Engineer: What surface does the binder cover on this target, a protein-tyrosine-phosphatase from Pseudomonadota?

The target sequence: MGNICRSPTAQGVFSTLLEQEGLTDLIEVDSAGTHAYHVGEPPDPRAQETASRHGVDLSMQRARRARSEDFMAFDYIVAMDQDNYHHLSAICPEGLEEKIHLLMDYAPEFRTREVPDPYYGGGSGFERVFDMVEAAAAGLLQEIKRKHL

The starting minibinder, 63 residues long: QPLSAAERYRRYLEEHGDGDIFRVRLNEAKLFARFLEEYGNEDGSEEEQYRAFQLYLAERAAR

Backbone model:
């Protein structure tokens, strides 16, 4: 459901990891949706509450639409699910497809390639999303450190 | 003048797609500065130093 549940959680978790490791001067993170409906909105309150229980503050984030310019401006563009991946591939300039990744590929222990969208589910869905995203964001950071640091 | 398949799909996504992404950017200038501080043992041209930096990154990615 756009940039209000899964990707804000991923941004918040990844930012927290960067702060904890003293990497905020070397690595920047941002989130966006590919759909205009939620542009300018803060993250879903349930996502904010869940993240807050884990020490992650999402409250200052605002939804933005993904744009083809992102492929020039960012080094990693990470989809929350395969549908997101497919949409990104469709707008991707030729030759830049290698920048597109699936977040859950960095936490293979969950045996899924997708972060479920908790928007229409109950509160336990947000906890599961947080757990999956936390593990995958940590795995992604380790890979970035291995390749670039 | 018909749109390519890729252009038709892009237009579709702009109008009807949903998405949820997380984006990461590396500060290449600061990474390069750290490389020079740690491994800049020869005062070659900036282009030569930058090529050495790129090789260093490629070697790390292969690990």
């Amino acid at each position: 459901m756009g940039n209000i549940c899964r990707s804000p959680t991923a941004q918040g978790v990844f930012s927290t990891l960067l702060e904890q490791e003293g990497l905020t001067d070397l690595i920047e993170v941002d989130s966006a949706g590919t759909h205009a409906y939620h542009v300018g909105e803060p993250p879903d309150p349930r996502a904010q509450e869940t993240a807050s229980r884990h020490g992650v503050d999402l409250s200052m984030q605002r939804a933005r639409r993904a744009r083809s310019e992102d492929f020039m401006a960012f080094d990693y563009i990470v989809a929350m699910d395969q549908d997101n991946y497919h949409h990104l591939s469709a707008i991707c300039p030729e030759g830049l497809e290698e920048k597109i990744h699936l977040l859950m590929d960095y936490a293979p222990e969950f045996r899924t390639r997708e972060v479920p969208d908790p928007y229409y589910g109950g509160g336990s869905g947000f906890e599961r999303v947080f757990d999956m995203v936390e593990a995958a964001a940590a795995g992604l950071l380790q890979e970035i450190k291995r390749k670039h640091l | 003048q018909p749109l390519s398949a890729a252009e038709r799909y892009r237009r579709y996504l702009e109008e009807h797609g949903d998405g949820d992404i997380f984006r990461v950017r590396l500060n290449e200038a600061k990474l390069f500065a750290r490389f020079l501080e740690e491994y800049g043992n020869e005062d070659g041209s900036e282009e030569e130093q930058y090529r050495a930096f790129q090789l260093y990154l490629a070697e790390r990615a292969a690990r």

Analyst: A binder strand pairs with the target strands around Asp30 and Val78, reaching hydrophobic residues such as Phe14. The preceding binder loop lies by target Arg6 and Thr34, and two binder helices touch the target's C-terminus. Every structure and binding outcome here is computed, and none is measured.

Engineer: Call the best design so far the template, with each mutant built from it. Briefly: Asp18Glu and binding?

Analyst: No predicted effect. Binder Asp18 hydrogen-bonds to target Thr34 through its backbone, while the longer glutamate only grazes Thr34, His35, Asp83 and Asn84. That bond seems dispensable. The template stays.

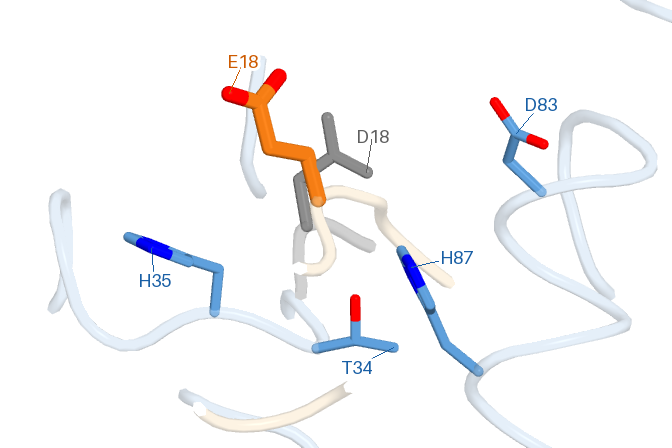
Asp18Glu near target Thr34, His35, Asp83 and His87, with the old side chain gray, the new one orange and target residues blue. Dashes in these pictures mark polar contacts in a single prediction; a bond that most other predictions lack is treated as absent in the text.

Engineer: Would Glu14Tyr+Arg23Thr bind weaker than the template, or stronger?

Analyst: Probably neither; the predictions are roughly equal. Binder Thr23 gives up arginine's salt bridges to target Asp30 and Asp70, but keeps the strand pairing and escapes the like charge of target Arg64. In the first helix, Tyr14 trades a backbone bond to target Arg65 for packing on Met1, Asp117, Tyr119 and Tyr120. Gains and losses may cancel, and neither mutation is kept.

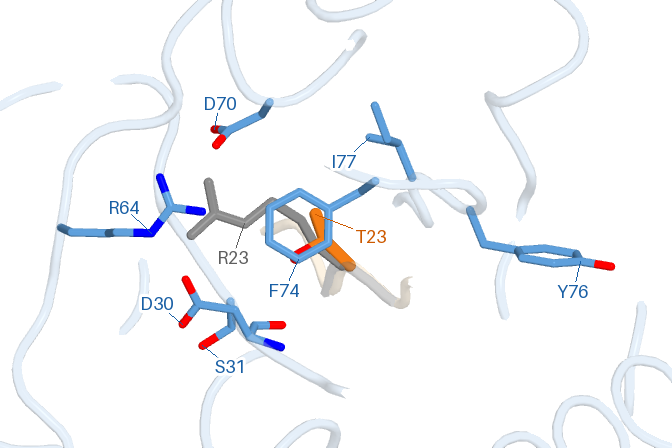
Arg23Thr among target Asp30, Arg64, Asp70, Phe74 and Ile77.

Engineer: I only have budget for mutants that improve binding. Does Phe22Met+Leu57Arg qualify?

Analyst: It qualifies; predicted binding goes up, and this becomes the template. On the binder strand, Met22 keeps phenylalanine's contacts with target Ala10, Phe14, Val29 and Val78, but loses Gln11, Leu103 and Leu140. Position 57, in the third helix, hardly reaches the target with either residue. Flexible methionine may fit more easily, though the contacts don't explain the gain.

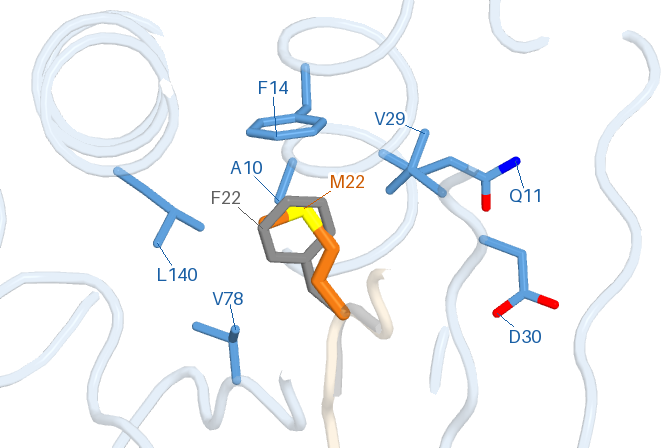
Phe22Met beside target Ala10, Phe14, Val29, Val78 and Leu140.

Engineer: True or false: Gly19Leu+Ile21Tyr would outperform the template.

Analyst: True, it is predicted to, and both carry forward. Leu19 gives the binder loop a side chain that packs on target Thr34, Ala66, His87 and Leu88. On the strand, Tyr21 retains most of isoleucine's packing and adds hydrogen bonds to target Asp70 and the Arg67 backbone. Either the extra burial or the polar tip could help.

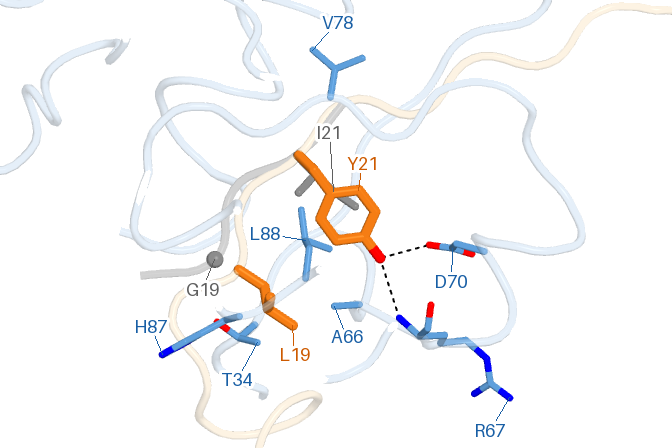
Gly19Leu+Ile21Tyr with target Thr34, Ala66, Arg67, Asp70, His87 and Leu88.

Engineer: Give me a call on Tyr9Leu+Val24Ile+Lys30Ala+Tyr56Arg: keep, cut, or indifferent?

Analyst: Keep; modelled binding improves, so all four enter the template. Binder Ile24 extends valine's packing on target Phe14 and Tyr76 to Val29, Leu140 and Ile144, plausibly filling that hydrophobic pocket better. Leu9 settles on target Ala66, Arg67, Ser68 and Ile91, where tyrosine has no lasting contact. Arg56 bonds to the target's Leu149 backbone, and position 30 remains marginal. No single mutation can claim the credit.

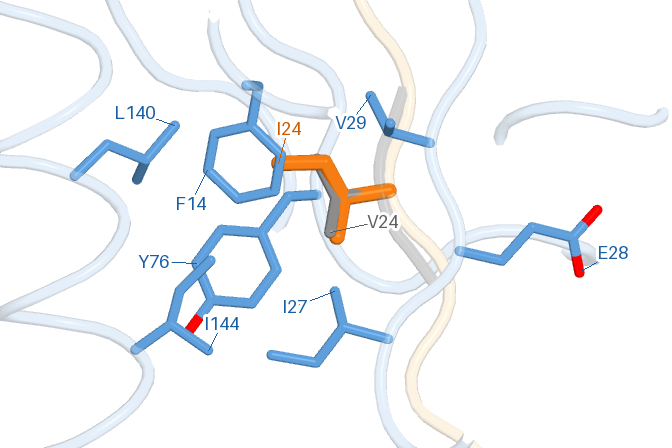
Val24Ile among target Phe14, Val29, Tyr76, Leu140 and Ile144.

Engineer: If Ala6Gly+Arg8Glu+Ile24Gln+Arg60Leu were made, would binding suffer?

Analyst: Yes, severely in the prediction, so the template stands. No reliable bound arrangement emerges, leaving only the old contacts to reason from. Gln24 would put a polar amide in the hydrophobic pocket. Glu8 removes an arginine that bonds to the backbone of target Ile91 and Cys92, and Leu60 one that bonds to target Arg146. Glycine may also loosen the first helix.

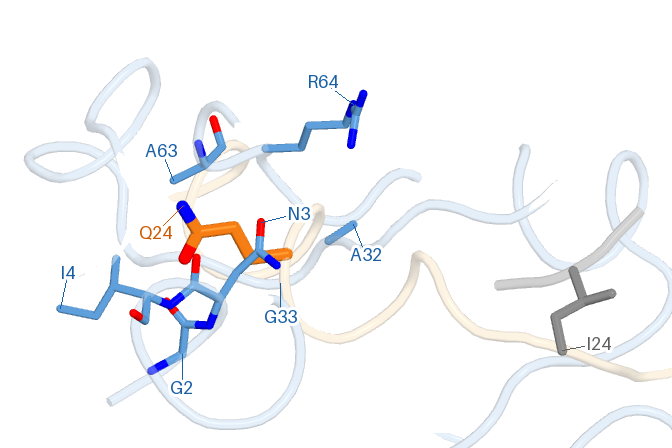
Ile24Gln, with the mutant overlaid on the earlier design's pose, and target Gly2, Asn3, Ile4, Ala32 and Arg64.

Engineer: Briefly: Arg57Tyr+Arg60Lys and binding?

Analyst: Impairs it, by prediction, and both arginines stay. In the template, binder Arg57 hydrogen-bonds to target His148, while Arg60 bonds to Arg146 and rests on Lys147. Tyr57 only packs, and Lys60 shifts to target Leu149, whose bond with binder Arg56 disappears. Arginine's reach and multiple donors may suit this end of the target.

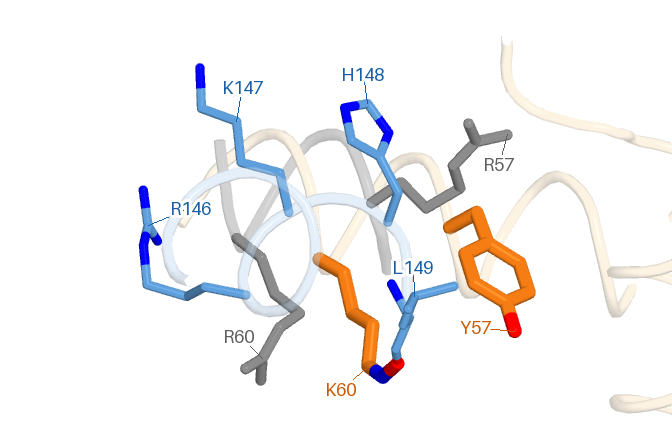
Arg57Tyr+Arg60Lys beside target Arg146, Lys147, His148 and Leu149.

Engineer: Would Leu19Met bind weaker than the template, or stronger?

Analyst: Probably neither; they are modelled as about equal, so leucine stays. Binder Leu19 packs on target Leu88 in this template. Methionine also reaches Ala66, His87 and Ile91, with backbone bonds to Thr34. Either hydrophobic side chain seems adequate, despite the extra contacts.

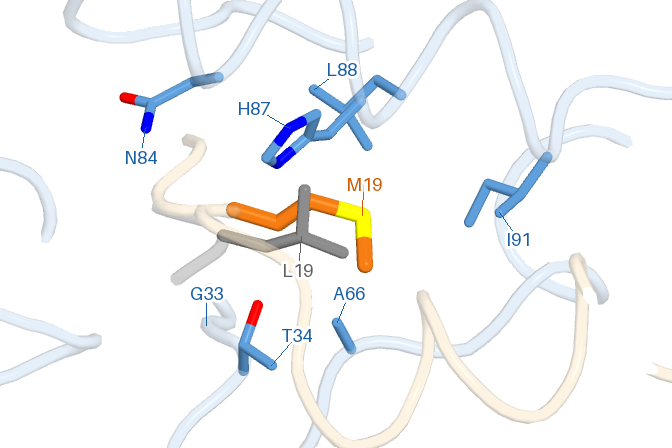
Leu19Met near target Thr34, Ala66, His87, Leu88 and Ile91.

Engineer: On my improvements-only budget, does Leu9Trp+Ile24Ser qualify?

Analyst: It doesn't; computed binding goes down. Binder Trp9 keeps leucine's contacts and adds target Phe71. Ser24 preserves the strand pairing and bonds to the target's Glu28 backbone, but loses all of isoleucine's packing. The emptied pocket is the likelier cause, although the two mutations aren't separated.

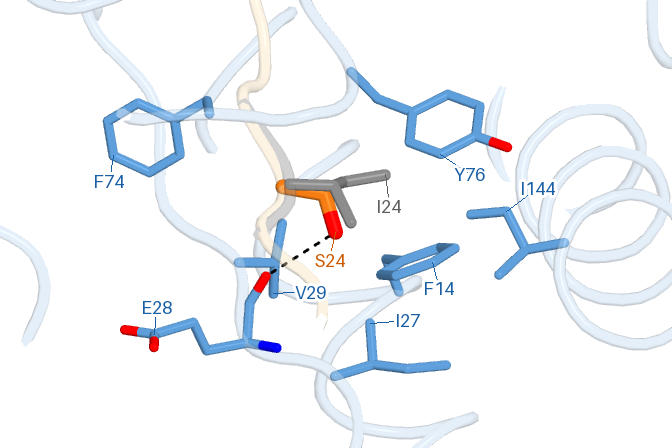
Ile24Ser with target Phe14, Glu28, Val29, Tyr76 and Ile144.

Engineer: True or false: Ala6Leu+Ala61Tyr would outperform the template.

Analyst: False, it is expected to underperform. Binder Ala6 just brushes target Ser68, and leucine finds no stable partner. In the third helix, Tyr61 extends alanine's packing on target Lys147 to His148. Elsewhere, binder Ile24 loses target Leu140, and Asp20 its bond to target Asn3. The added bulk may shift the binder, but that is uncertain.

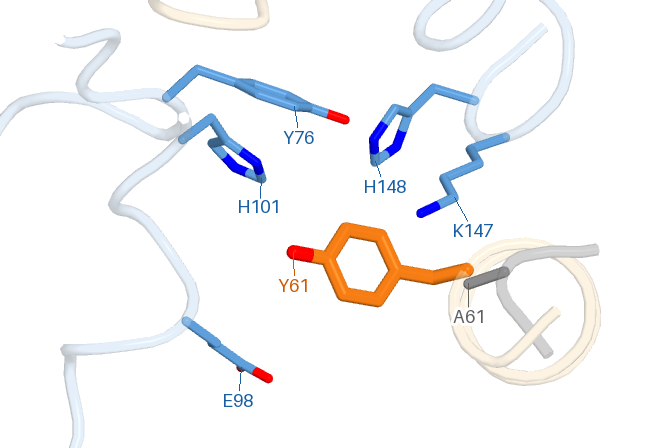
Ala61Tyr near target Tyr76, Lys147 and His148.

Engineer: Your call on Leu9Tyr: keep, cut, or indifferent?

Analyst: Indifferent; predicted binding is flat, and leucine remains. Restoring the starting tyrosine forfeits the packing on target Ala66, Arg67, Ser68 and Ile91 at no evident cost. That suggests the earlier four-mutation gain owes more to the other changes.

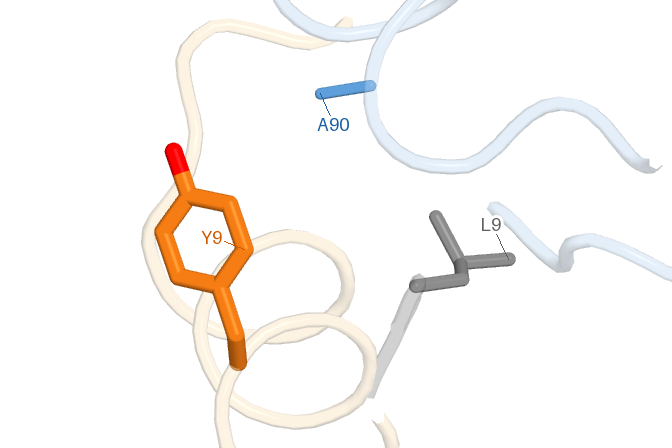
Leu9Tyr near target Ala90, with the old binder overlaid on the new pose.

Engineer: If Tyr12Gly+Ile24Asp were made, would binding suffer?

Analyst: Yes, predicted binding falls steeply, with no dependable placement of the binder. Gly12 removes a ring that rests on target His87 and may destabilize the first helix. Asp24 would bury a charge among target Phe14, Val29 and Leu140, which is usually costly. Every mutant with a polar residue at 24 fares worse, though each carries other mutations.

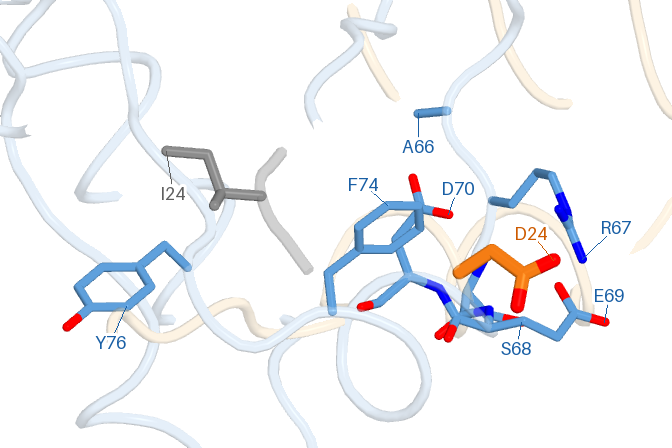
Ile24Asp, with the mutant overlaid on the earlier design's pose, and target Arg67, Asp70, Phe74 and Tyr76.

Engineer: Briefly: Asp20Ser+Ala61Val and binding?

Analyst: Impairs it in the model, so neither is adopted. Binder Asp20 forms a salt bridge with target Arg6 and hydrogen bonds with Asn3, Ser7 and Met80. Serine keeps Ser7 and gains a backbone bond to Asn84, but loses the rest. Val61 packs on target Lys147 just as alanine does, so the missing carboxylate is the more probable cause.

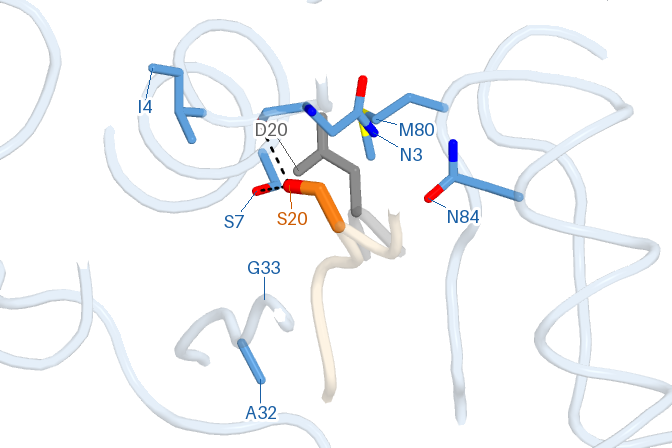
Asp20Ser among target Asn3, Ser7, Met80 and Asn84.

Engineer: Would Met22Trp+Leu31Ile bind weaker than the template, or stronger?

Analyst: Weaker, most likely, going by the prediction. Binder Trp22 adds target Ser31, Leu103, Ala137 and Leu140 to methionine's contacts, but its neighbors give ground: Tyr21 stops packing on target Asp70, and Ile24 on Leu140. In the second helix, Ile31 loses leucine's contact with target His148. The large ring may crowd the pocket, consistent with the earlier gain when methionine replaces phenylalanine, though neither change is isolated.

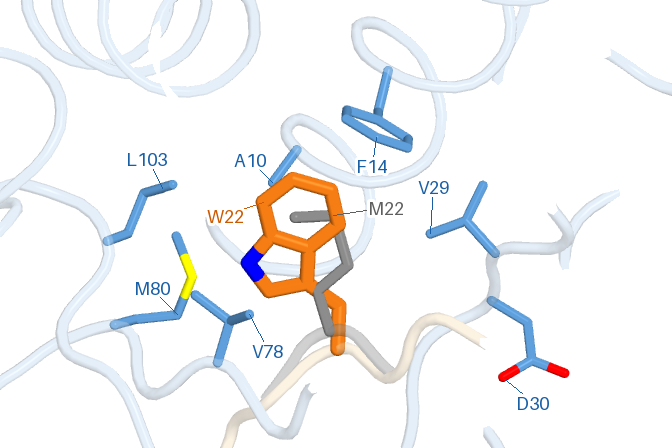
Met22Trp beside target Ala10, Phe14, Val29, Val78 and Leu103.

Engineer: Does Tyr21Lys earn a place in my budget?

Analyst: It doesn't; expected binding is flat, so tyrosine stays. Lysine's aliphatic stem retains the packing on target Ala32, Ala66, Ile77 and Leu88, and a salt bridge replaces the hydrogen bond to Asp70. A nonpolar body with a donor at its tip seems sufficient, with or without a ring.

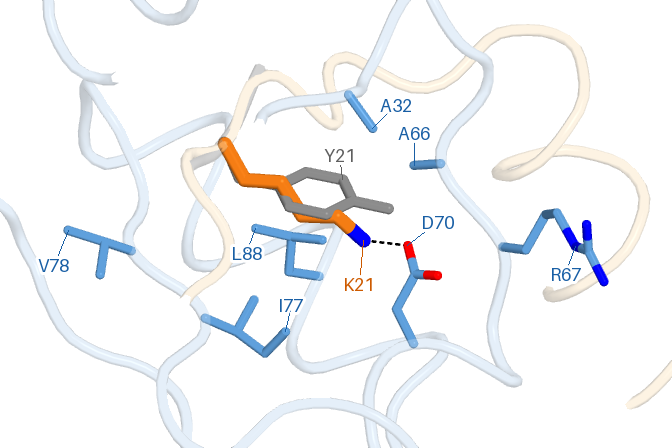
Tyr21Lys with target Ala32, Ala66, Asp70, Ile77 and Leu88.

Engineer: True or false: Leu9Glu+Asp18Tyr+Arg25Glu+Arg57Lys would outperform the template.

Analyst: False, it is modelled to underperform. On the binder strand, Glu25 turns a salt bridge with target Glu28 into a like-charge pairing. Lys57 loses the hydrogen bond to target His148, Glu9 loses leucine's packing, and Tyr18, like aspartate, only skims the surface. Repulsion is a plausible contributor, but the blame can't be divided.

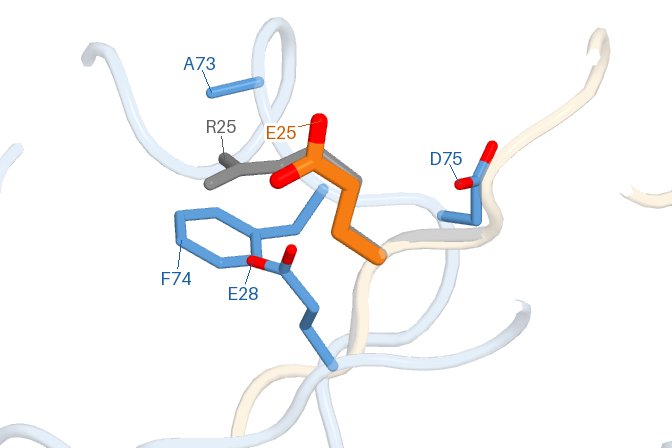
Arg25Glu near target Glu28, Ala73, Phe74 and Asp75.

Engineer: Give me a call on Arg34Tyr: keep, cut, or indifferent?

Analyst: Keep; predicted binding improves, making this the template. In the binder's second helix, Arg34 packs on target Leu26 alone, whereas tyrosine covers both Leu26 and Leu149. Binder Tyr39 also gains a bond to the target's Leu149 backbone, while binder Leu31 lets go of Leu26. An aromatic face probably suits these leucines better than a charged side chain.

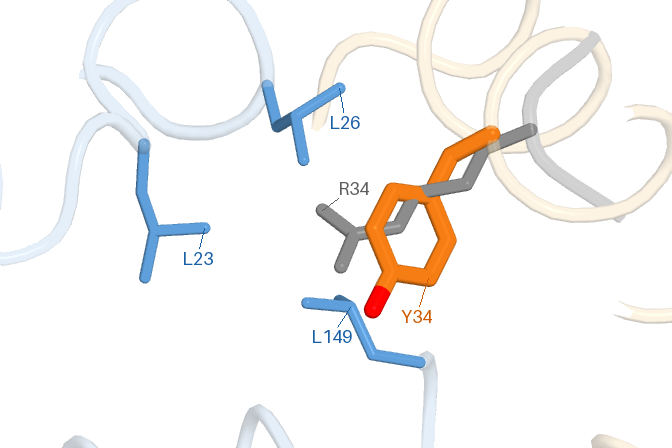
Arg34Tyr beside target Leu23, Leu26 and Leu149.

Engineer: Which design comes out best overall?

Analyst: That last template, predicted to bind far better than the start, with a confidently modelled interface. It carries Tyr9Leu+Gly19Leu+Ile21Tyr+Phe22Met+Val24Ile+Lys30Ala+Arg34Tyr+Tyr56Arg+Leu57Arg.

Its sequence: QPLSAAERLRRYLEEHGDLDYMRIRLNEAALFAYFLEEYGNEDGSEEEQYRAFQLRRAERAAR

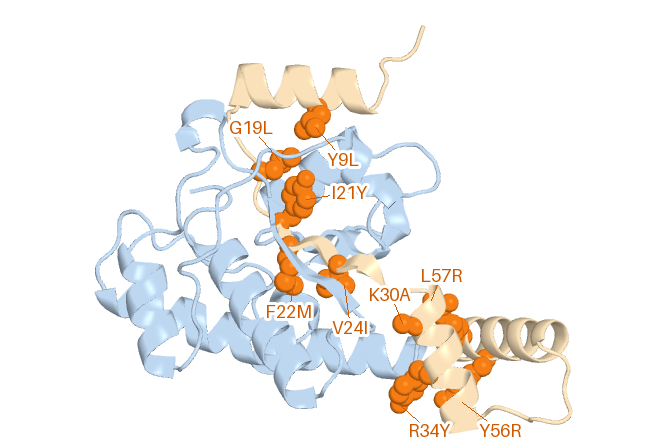
The whole final complex, with the target pale blue, the binder pale orange and side chains that differ from the start as orange spheres.

Engineer: So what does this target want from a binder?

Analyst: The predictions favor a strand at binder positions 21 to 26, paired with the target's strands. Medium-sized hydrophobic side chains, Met22 and Ile24, suit the pocket around target Phe14 and Val29. Position 21 takes tyrosine or lysine to reach target Asp70, and 19 takes leucine or methionine against target Leu88. They also favor binder Asp20 facing target Arg6, Arg25 facing target Glu28, Tyr34 over target Leu26 and Leu149, and arginines at 56, 57 and 60 along the target's C-terminus. Binder positions 9 and 18 appear more tolerant.

They disfavor polar or charged residues at 24, tryptophan at 22, losing the carboxylate at 20 and an acid at 25, although each warning rests on mutants with several changes. Extra contacts alone don't promise better predicted binding.